Nanobody substitutions against a DUF1064 domain-containing protein

The target, a DUF1064 domain-containing protein from Candidatus Scalindua sp.: MSGARWTSKQLEAFEGKRPKVKAQWATIGGKKHYFRSQWEVDFAYYLEMLKQYKQIQEWEYEPKTFWFEQIKRGVRSYLPDFRVTEKDQSIIYYEVKGYMDARSKTKLKRMKKYYPDVKLQLVQASQIKEIRNKFSFLFK

The starting nanobody (VHH): QVQLQESGGGLVQAGGSLRLSCAVSGISMDTVVFYWYRQAPGKQRELVAIIIGEDFTHYADSAKGRFTISRDNTKNTVYLQMDNLKPEDTAVYYCNAYLGLINYWGQGTQVTVSS

Co-folded model of the target and the binder:
């Protein structure tokens, strides 16, 4: 694979037919997941490309629920969309978000308050668009 | 803290060659996706080449067969070898690093190809 173009087999694995509906099943990196949006599917394709070219070690979809045990009412837990293990083994969580509603804002505030050592990053529509542009060969 | 600095641009006759260099500091080379982009006056910035890790390169149609992206991690440098240059290759060439959903850009180097 040294210096090689992305093979037809690798391209077929990423260019498989994707459902047009918002929430959808997709198989990416040989794992089948029920993604909740096209943006999550797009981000998963990007992460799998990074994994295959050893830019990250691993990614996981909806890997862990964080509980806010001090909270008695309202938003008591949070499930990030993705967990990424970087090549240096550090962990970052991603939330792929097209619309920021009040419950979502509360979840992020509580993550900062109760889990300050957890690295969590928002991925917005503009960043998904940038990924699609920069890696256009990945998205058809 | 992350810095990219391009060099190697200049004036060259059509059919000639140039090698652009991008000196990289403040990041580890082996986990970064590198690009060359170019922008001619009055035009949008456009992709020229991508290098991902050690194994993957991709080129815009206008660059295929004439341009080669490469990297030397021991020198912290990314290269663009440009051969058989044409007047339409005249542009400012930008090195770009993409890491952690962040773009890092150099300031660019001018390439001018005379007929």
């Amino acid at each position: 694979m040294s210096g090689a173009r992305w093979t037809s087999k690798q391209l077929e694995a990423f260019e498989g037919k994707r459902p047009k509906v918002k929430a959808q099943w997709a198989t990416i990196g040989g794992k089948k997941h029920y993604f909740r949006s096209q943006w999550e599917v797009d981000f998963a394709y990007y992460l799998e490309m990074l994994k295959q070219y050893k830019q990250i070690q691993e990614w996981e979809y909806e890997p862990k629920t964080f509980w806010f045990e001090q909270i008695k009412r309202g938003v008591r837990s949070y499930l990030p969309d993705f967990r990424v293990t970087e090549k240096d083994q550090s962990i970052i969580y991603y939330e792929v978000k097209g619309y920021m509603d009040a419950r979502s804002k509360t979840k992020l505030k509580r993550m900062k308050k109760y889990y300050p050592d957890v690295k969590l990053q928002l991925v917005q529509a503009s960043q998904i668009k940038e990924i699609r542009n920069k890696f256009s060969f990945l998205f058809k | 803290q992350v810095q990219l600095q391009e060099s190697g641009g200049g004036l060259v006759q059509a059919g000639g060659s140039l090698r652009l260099s991008c000196a990289v500091s403040g990041i580890s080379m082996d986990t970064v996706v590198f690009y060359w982009y170019r922008q001619a006056p009055g035009k949008q910035r456009e992709l020229v080449a991508i290098i991902i890790g050690e194994d993957f390169t991709h080129y815009a149609d206008s660059a295929k067969g004439r341009f080669t992206i490469s990297r030397d991690n021991t020198k912290n440098t990314v290269y663009l070898q440009m051969d058989n240059l044409k007047p339409e290759d005249t542009a400012v060439y930008y090195c770009n690093a993409y890491l952690g959903l962040i773009n890092y850009w150099g300031q660019g180097t001018q390439v001018t190809v005379s007929s």

The site centred on target helices bearing F43, Y46, M49 and Y53, and E130, I131, K134 and F137, together with loop residue F135. It extended to strand residues such as E86 and Q121 and loop residues Q55 and K87. Numbering runs sequentially along each chain, without an antibody scheme. All structures and binding effects described here were computed, and none was measured.

The first candidate carried Y98A in CDR3, where the tyrosine lay against target Y46, K134 and F135. Predicted affinity was far lower than for the starting design, and no reliable binding pose emerged. A methyl group probably could not fill the space the ring had occupied.

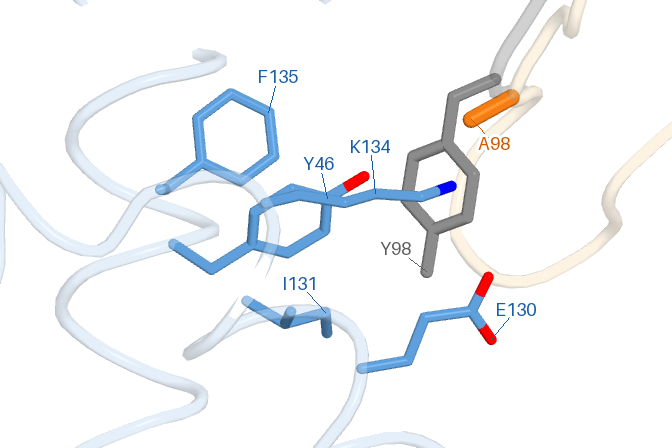
Y98A near target Y46, K134 and F135, with the old side chain gray, the new one orange and target residues blue. These views use one predicted model apiece and draw its polar contacts as dashes; the description keeps to bonds found in a majority of the models.

D55N removed the charge from a CDR2 aspartate that had no steady contact with the target. Computed binding stayed about level with the start. The asparagine found no lasting partner either.

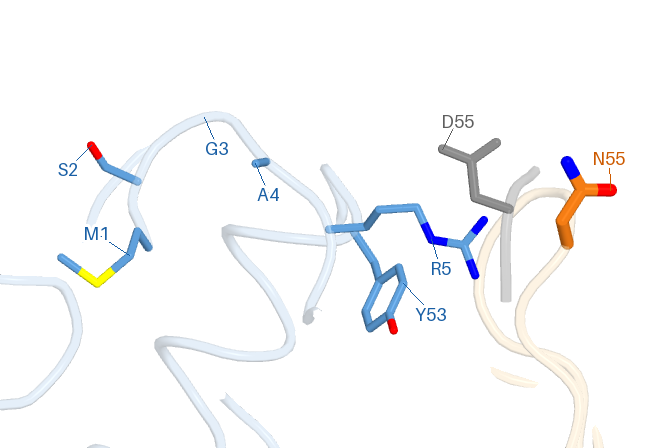
D55N with target Y53 and residues M1 to R5.

D55Q replaced the same unengaged aspartate with a longer amide. This candidate also matched the starting design in silico, and the extra reach brought no stable contact.

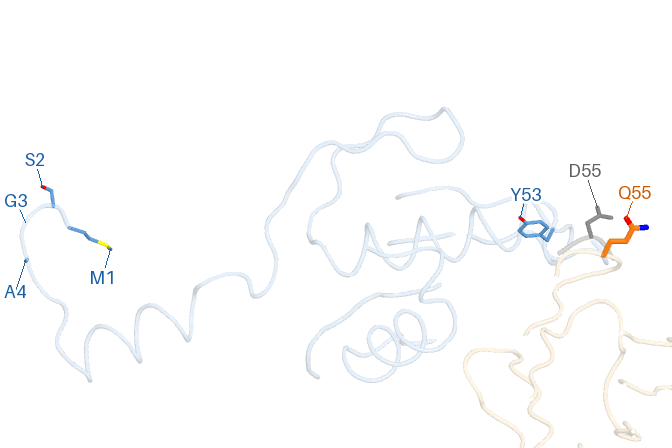
D55Q with target Y53 and residues M1 to A4.

Y98G removed the whole side chain that rested on target Y46, K134 and F135. The result was a far poorer predicted binder than the start and could not be placed confidently on the target. Loss of the ring was the likely cause, perhaps compounded by a more flexible CDR3.

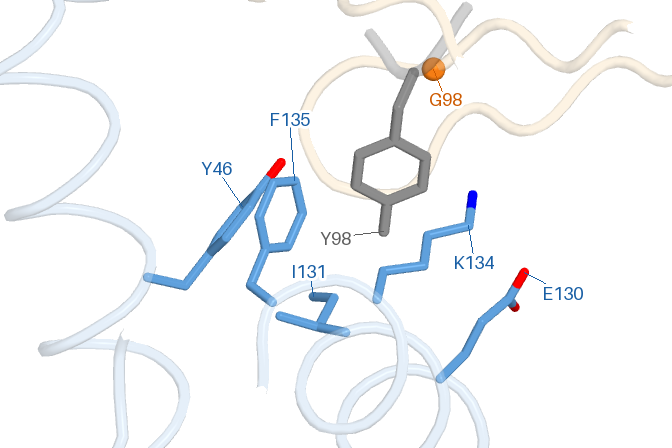
Y98G beside target Y46, K134 and F135.

D55Y put a large aromatic in place of the CDR2 aspartate, which lacked a steady partner. Predicted affinity was essentially unchanged. Tyrosine made no persistent contact, so this position seemed to lie outside the working interface.

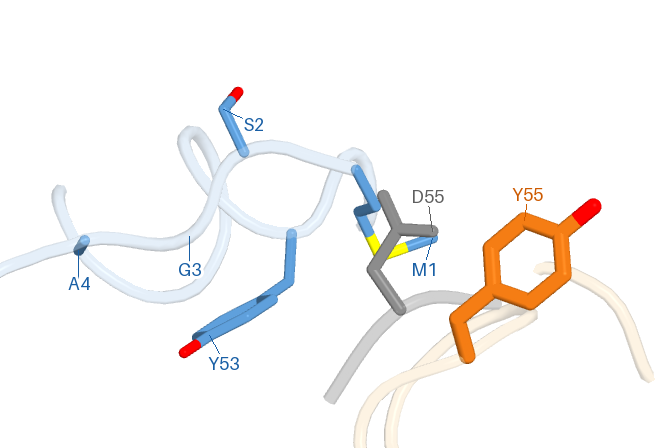
D55Y with target Y53 and residues M1 to A4.

Y98Q exchanged the ring lying on target Y46, K134 and F135 for a flexible polar side chain. It underperformed the starting design in silico by a wide margin. Glutamine hydrogen-bonded to target Y46 and K134, but neither it nor binder V33 now touched target F135. Binder Y35 and Y37 lost their hydrogen bonds to target K134, although binder Y37, L47 and I50 gained packing. The new contacts apparently could not replace a broad aromatic surface.

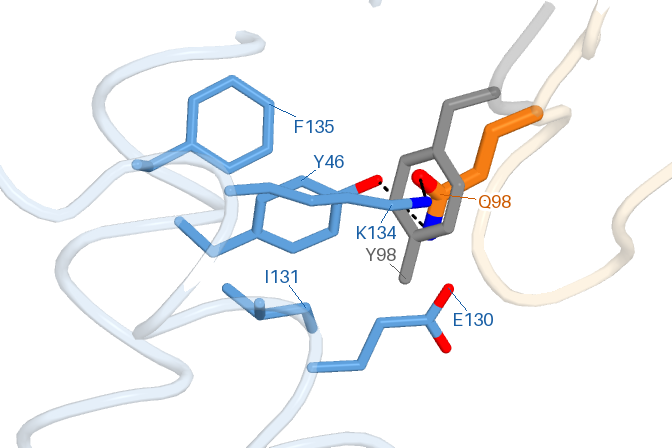
Y98Q among target Y46, K134 and F135.

The next candidate combined T31V in CDR1 with G100R in CDR3. The threonine had leaned on target K87, while the glycine only grazed target Q121. Computed binding went up, making this the best design so far, and both substitutions were carried forward. Binder V31 kept the K87 contact, and R100 formed a salt bridge with target E86, lay against I92 and made a backbone hydrogen bond to Q121. Those added contacts offered a plausible explanation, but neither substitution was tried alone, so the credit could not be assigned.

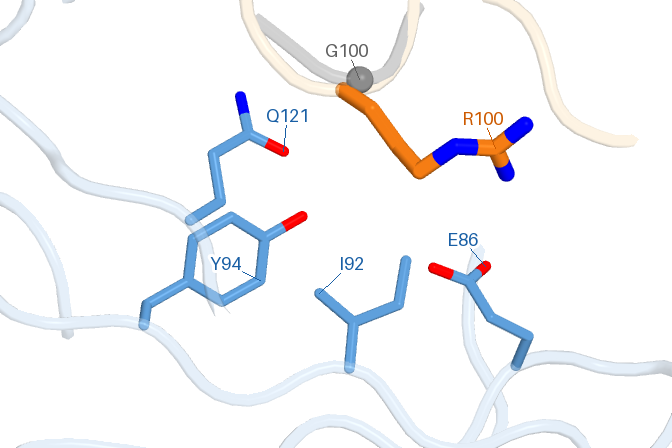
G100R with target E86, I92, Y94 and Q121.

F56Y and N103K were then added together. Binder F56 in CDR2 had rested on target Y53 and F137, and N103 in CDR3 had hydrogen-bonded to target E130 and K134. Predicted affinity fell far below that of the best design so far, and no dependable pose was found. A lysine beside target K134 may have been repelled, or the added hydroxyl may have fitted badly among the aromatic rings. The pairing left the cause unresolved.

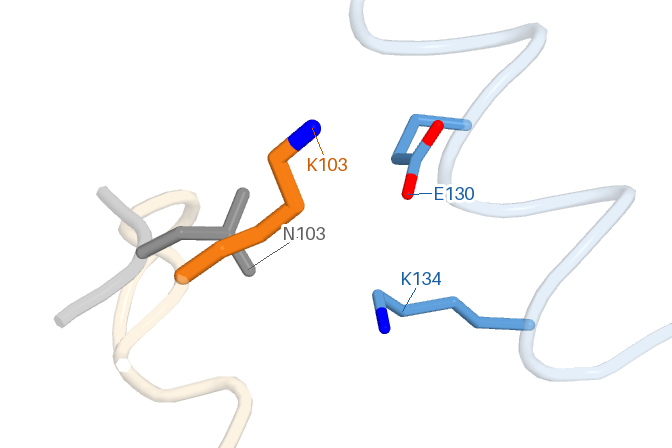
N103K beside target E130 and K134.

V33I enlarged a CDR1 valine that touched target F135. The candidate was about as good a predicted binder as the best design so far, and valine stayed. Isoleucine retained the F135 contact while binder L101 lost touch with target Y94, suggesting that the extra carbon was tolerated without being useful.

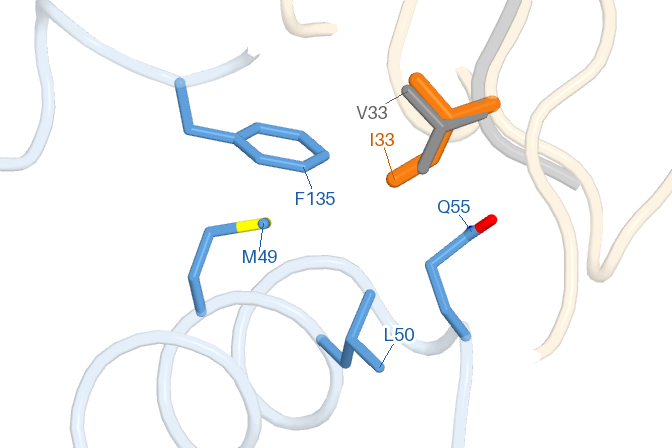
V33I near target M49, L50, Q55 and F135.

V32T altered a CDR1 residue whose contact was a backbone hydrogen bond to target Q55. It outperformed the best design so far in silico and was kept alongside T31V and G100R. Threonine made the same hydrogen bond, so the contacts did not explain the gain. A more polar side chain of similar shape may simply have suited the loop's surroundings.

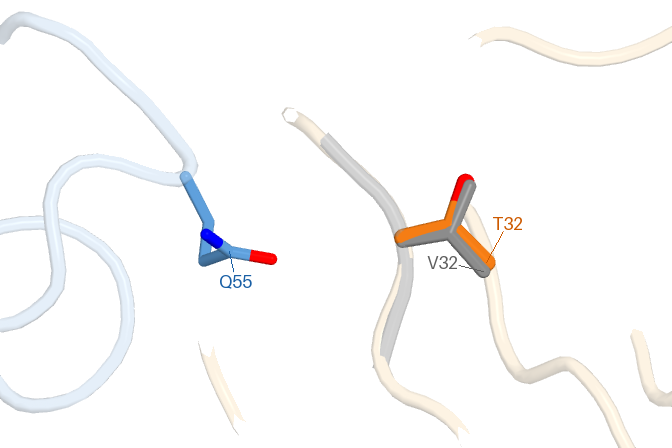
V32T next to target Q55.

Y98W placed a larger aromatic where tyrosine met target Y46, K134 and F135. Computed binding hardly moved, and tyrosine was retained. Tryptophan hydrogen-bonded to target Y46 and spread across E130, I131, K134 and F135. Its flat ring system presumably supplied the packing that alanine, glycine and glutamine could not.

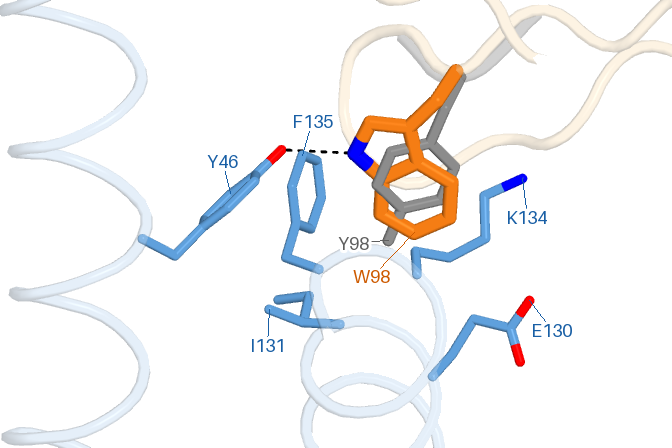
Y98W among target Y46, E130, I131, K134 and F135.

V31R introduced a long, positive side chain where valine sat against target K87. Predicted affinity was lower than for the best design so far, so valine remained. Arginine still touched K87 and even formed a salt bridge with target D88. That pairing may not have repaid the cost of holding a flexible, charged side chain next to a lysine.

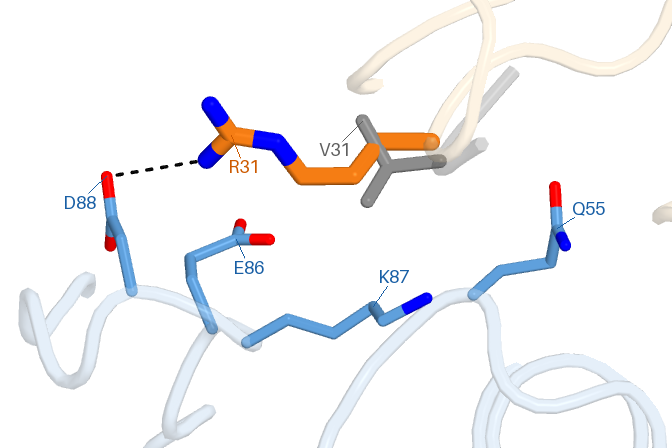
V31R with target Q55, E86, K87 and D88.

T32I put a bulkier, nonpolar residue at the position with the backbone hydrogen bond to target Q55. Computed binding went down sharply, and threonine was kept. Isoleucine pressed against target M49, L50, Y53 and Q55, but the hydrogen bond disappeared. Binder V31 lost target K87 and binder I52 lost target M49 and Q55, while I52 gained target F137 and binder Y98 gained target E130. Since both valine and threonine preserved the bond, isoleucine's extra size probably displaced CDR1 and its neighbours.

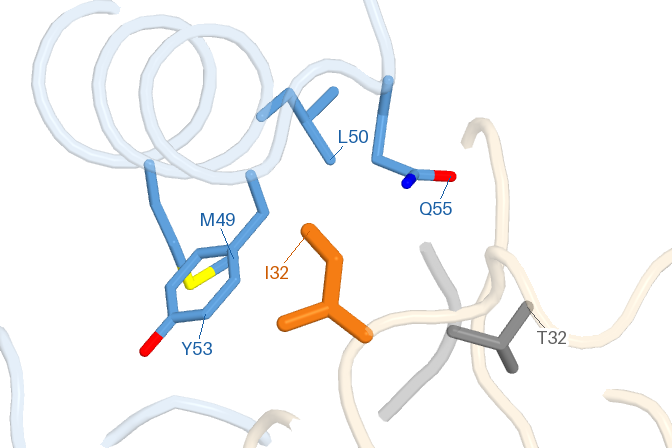
T32I near target M49, L50, Y53 and Q55, with the old binder laid onto the new pose.

Y35V shortened a CDR1 tyrosine that lay against target K134 and hydrogen-bonded to its backbone. This was a better predicted binder and became the best design so far. Valine gave up the hydrogen bond but still touched K134. Binder L47 now reached K134 too, binder I50 moved from target F137 to F135, and binder L101 traded target I131 for Q127. The smaller side chain may have let the surrounding surface settle more comfortably against the target.

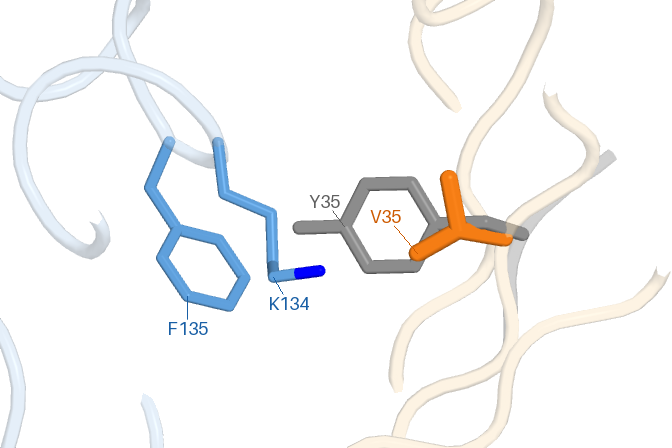
Y35V beside target K134 and F135.

On that background, Y98F removed the hydroxyl from the ring contacting target Y46, K134 and F135. Predicted affinity was about the same, and the substitution was not adopted. Phenylalanine kept those contacts, and binder L101 regained target I131. The ring, more than its hydroxyl, appeared to be what mattered.

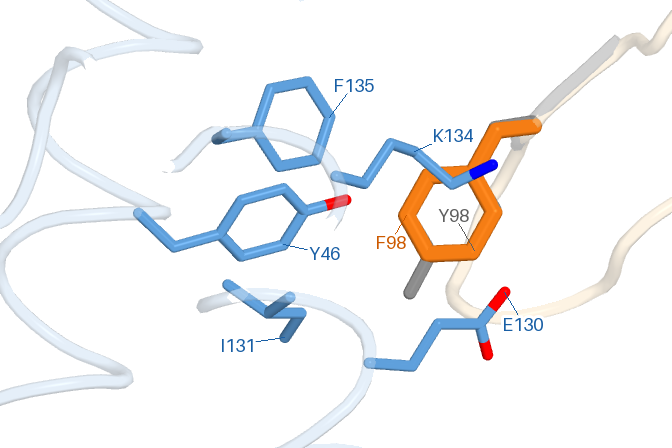
Y98F among target Y46, I131, K134 and F135.

The best design overall carried T31V, V32T, Y35V and G100R. It was a far better predicted binder than the start, with a confidently modelled interface.

Its sequence: QVQLQESGGGLVQAGGSLRLSCAVSGISMDVTVFVWYRQAPGKQRELVAIIIGEDFTHYADSAKGRFTISRDNTKNTVYLQMDNLKPEDTAVYYCNAYLRLINYWGQGTQVTVSS

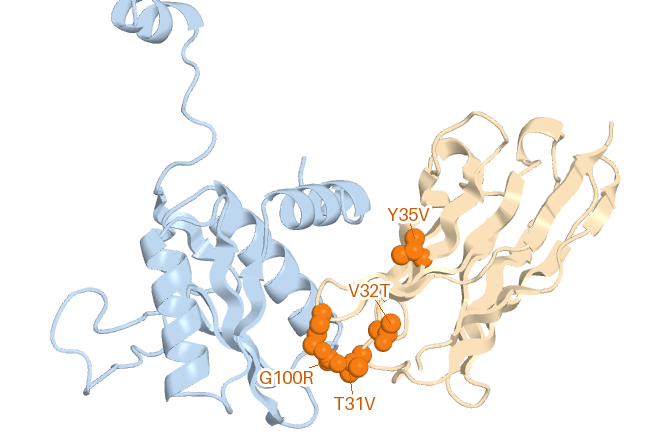
The final complex, with the target pale blue, the binder pale orange and side chains that differ from the start as orange spheres.

Overall, the predictions favored an aromatic residue at binder position 98, facing target Y46, K134 and F135, with tyrosine, phenylalanine and tryptophan serving about equally. Around it, binder V33, I50, I52, F56 and L101 covered the target's nonpolar surface, while binder Y37, N96 and N103 hydrogen-bonded to target K134, although most of these positions were never varied. The preferred binder also had a small polar threonine at 32, a compact valine at 35, and valine at 31 together with an arginine at 100 that reached target E86. Binder position 55 was indifferent to the substitutions tried. The predictions disfavored small or nonaromatic residues at 98, isoleucine's bulk at 32, arginine at 31, and the combination of F56Y with N103K.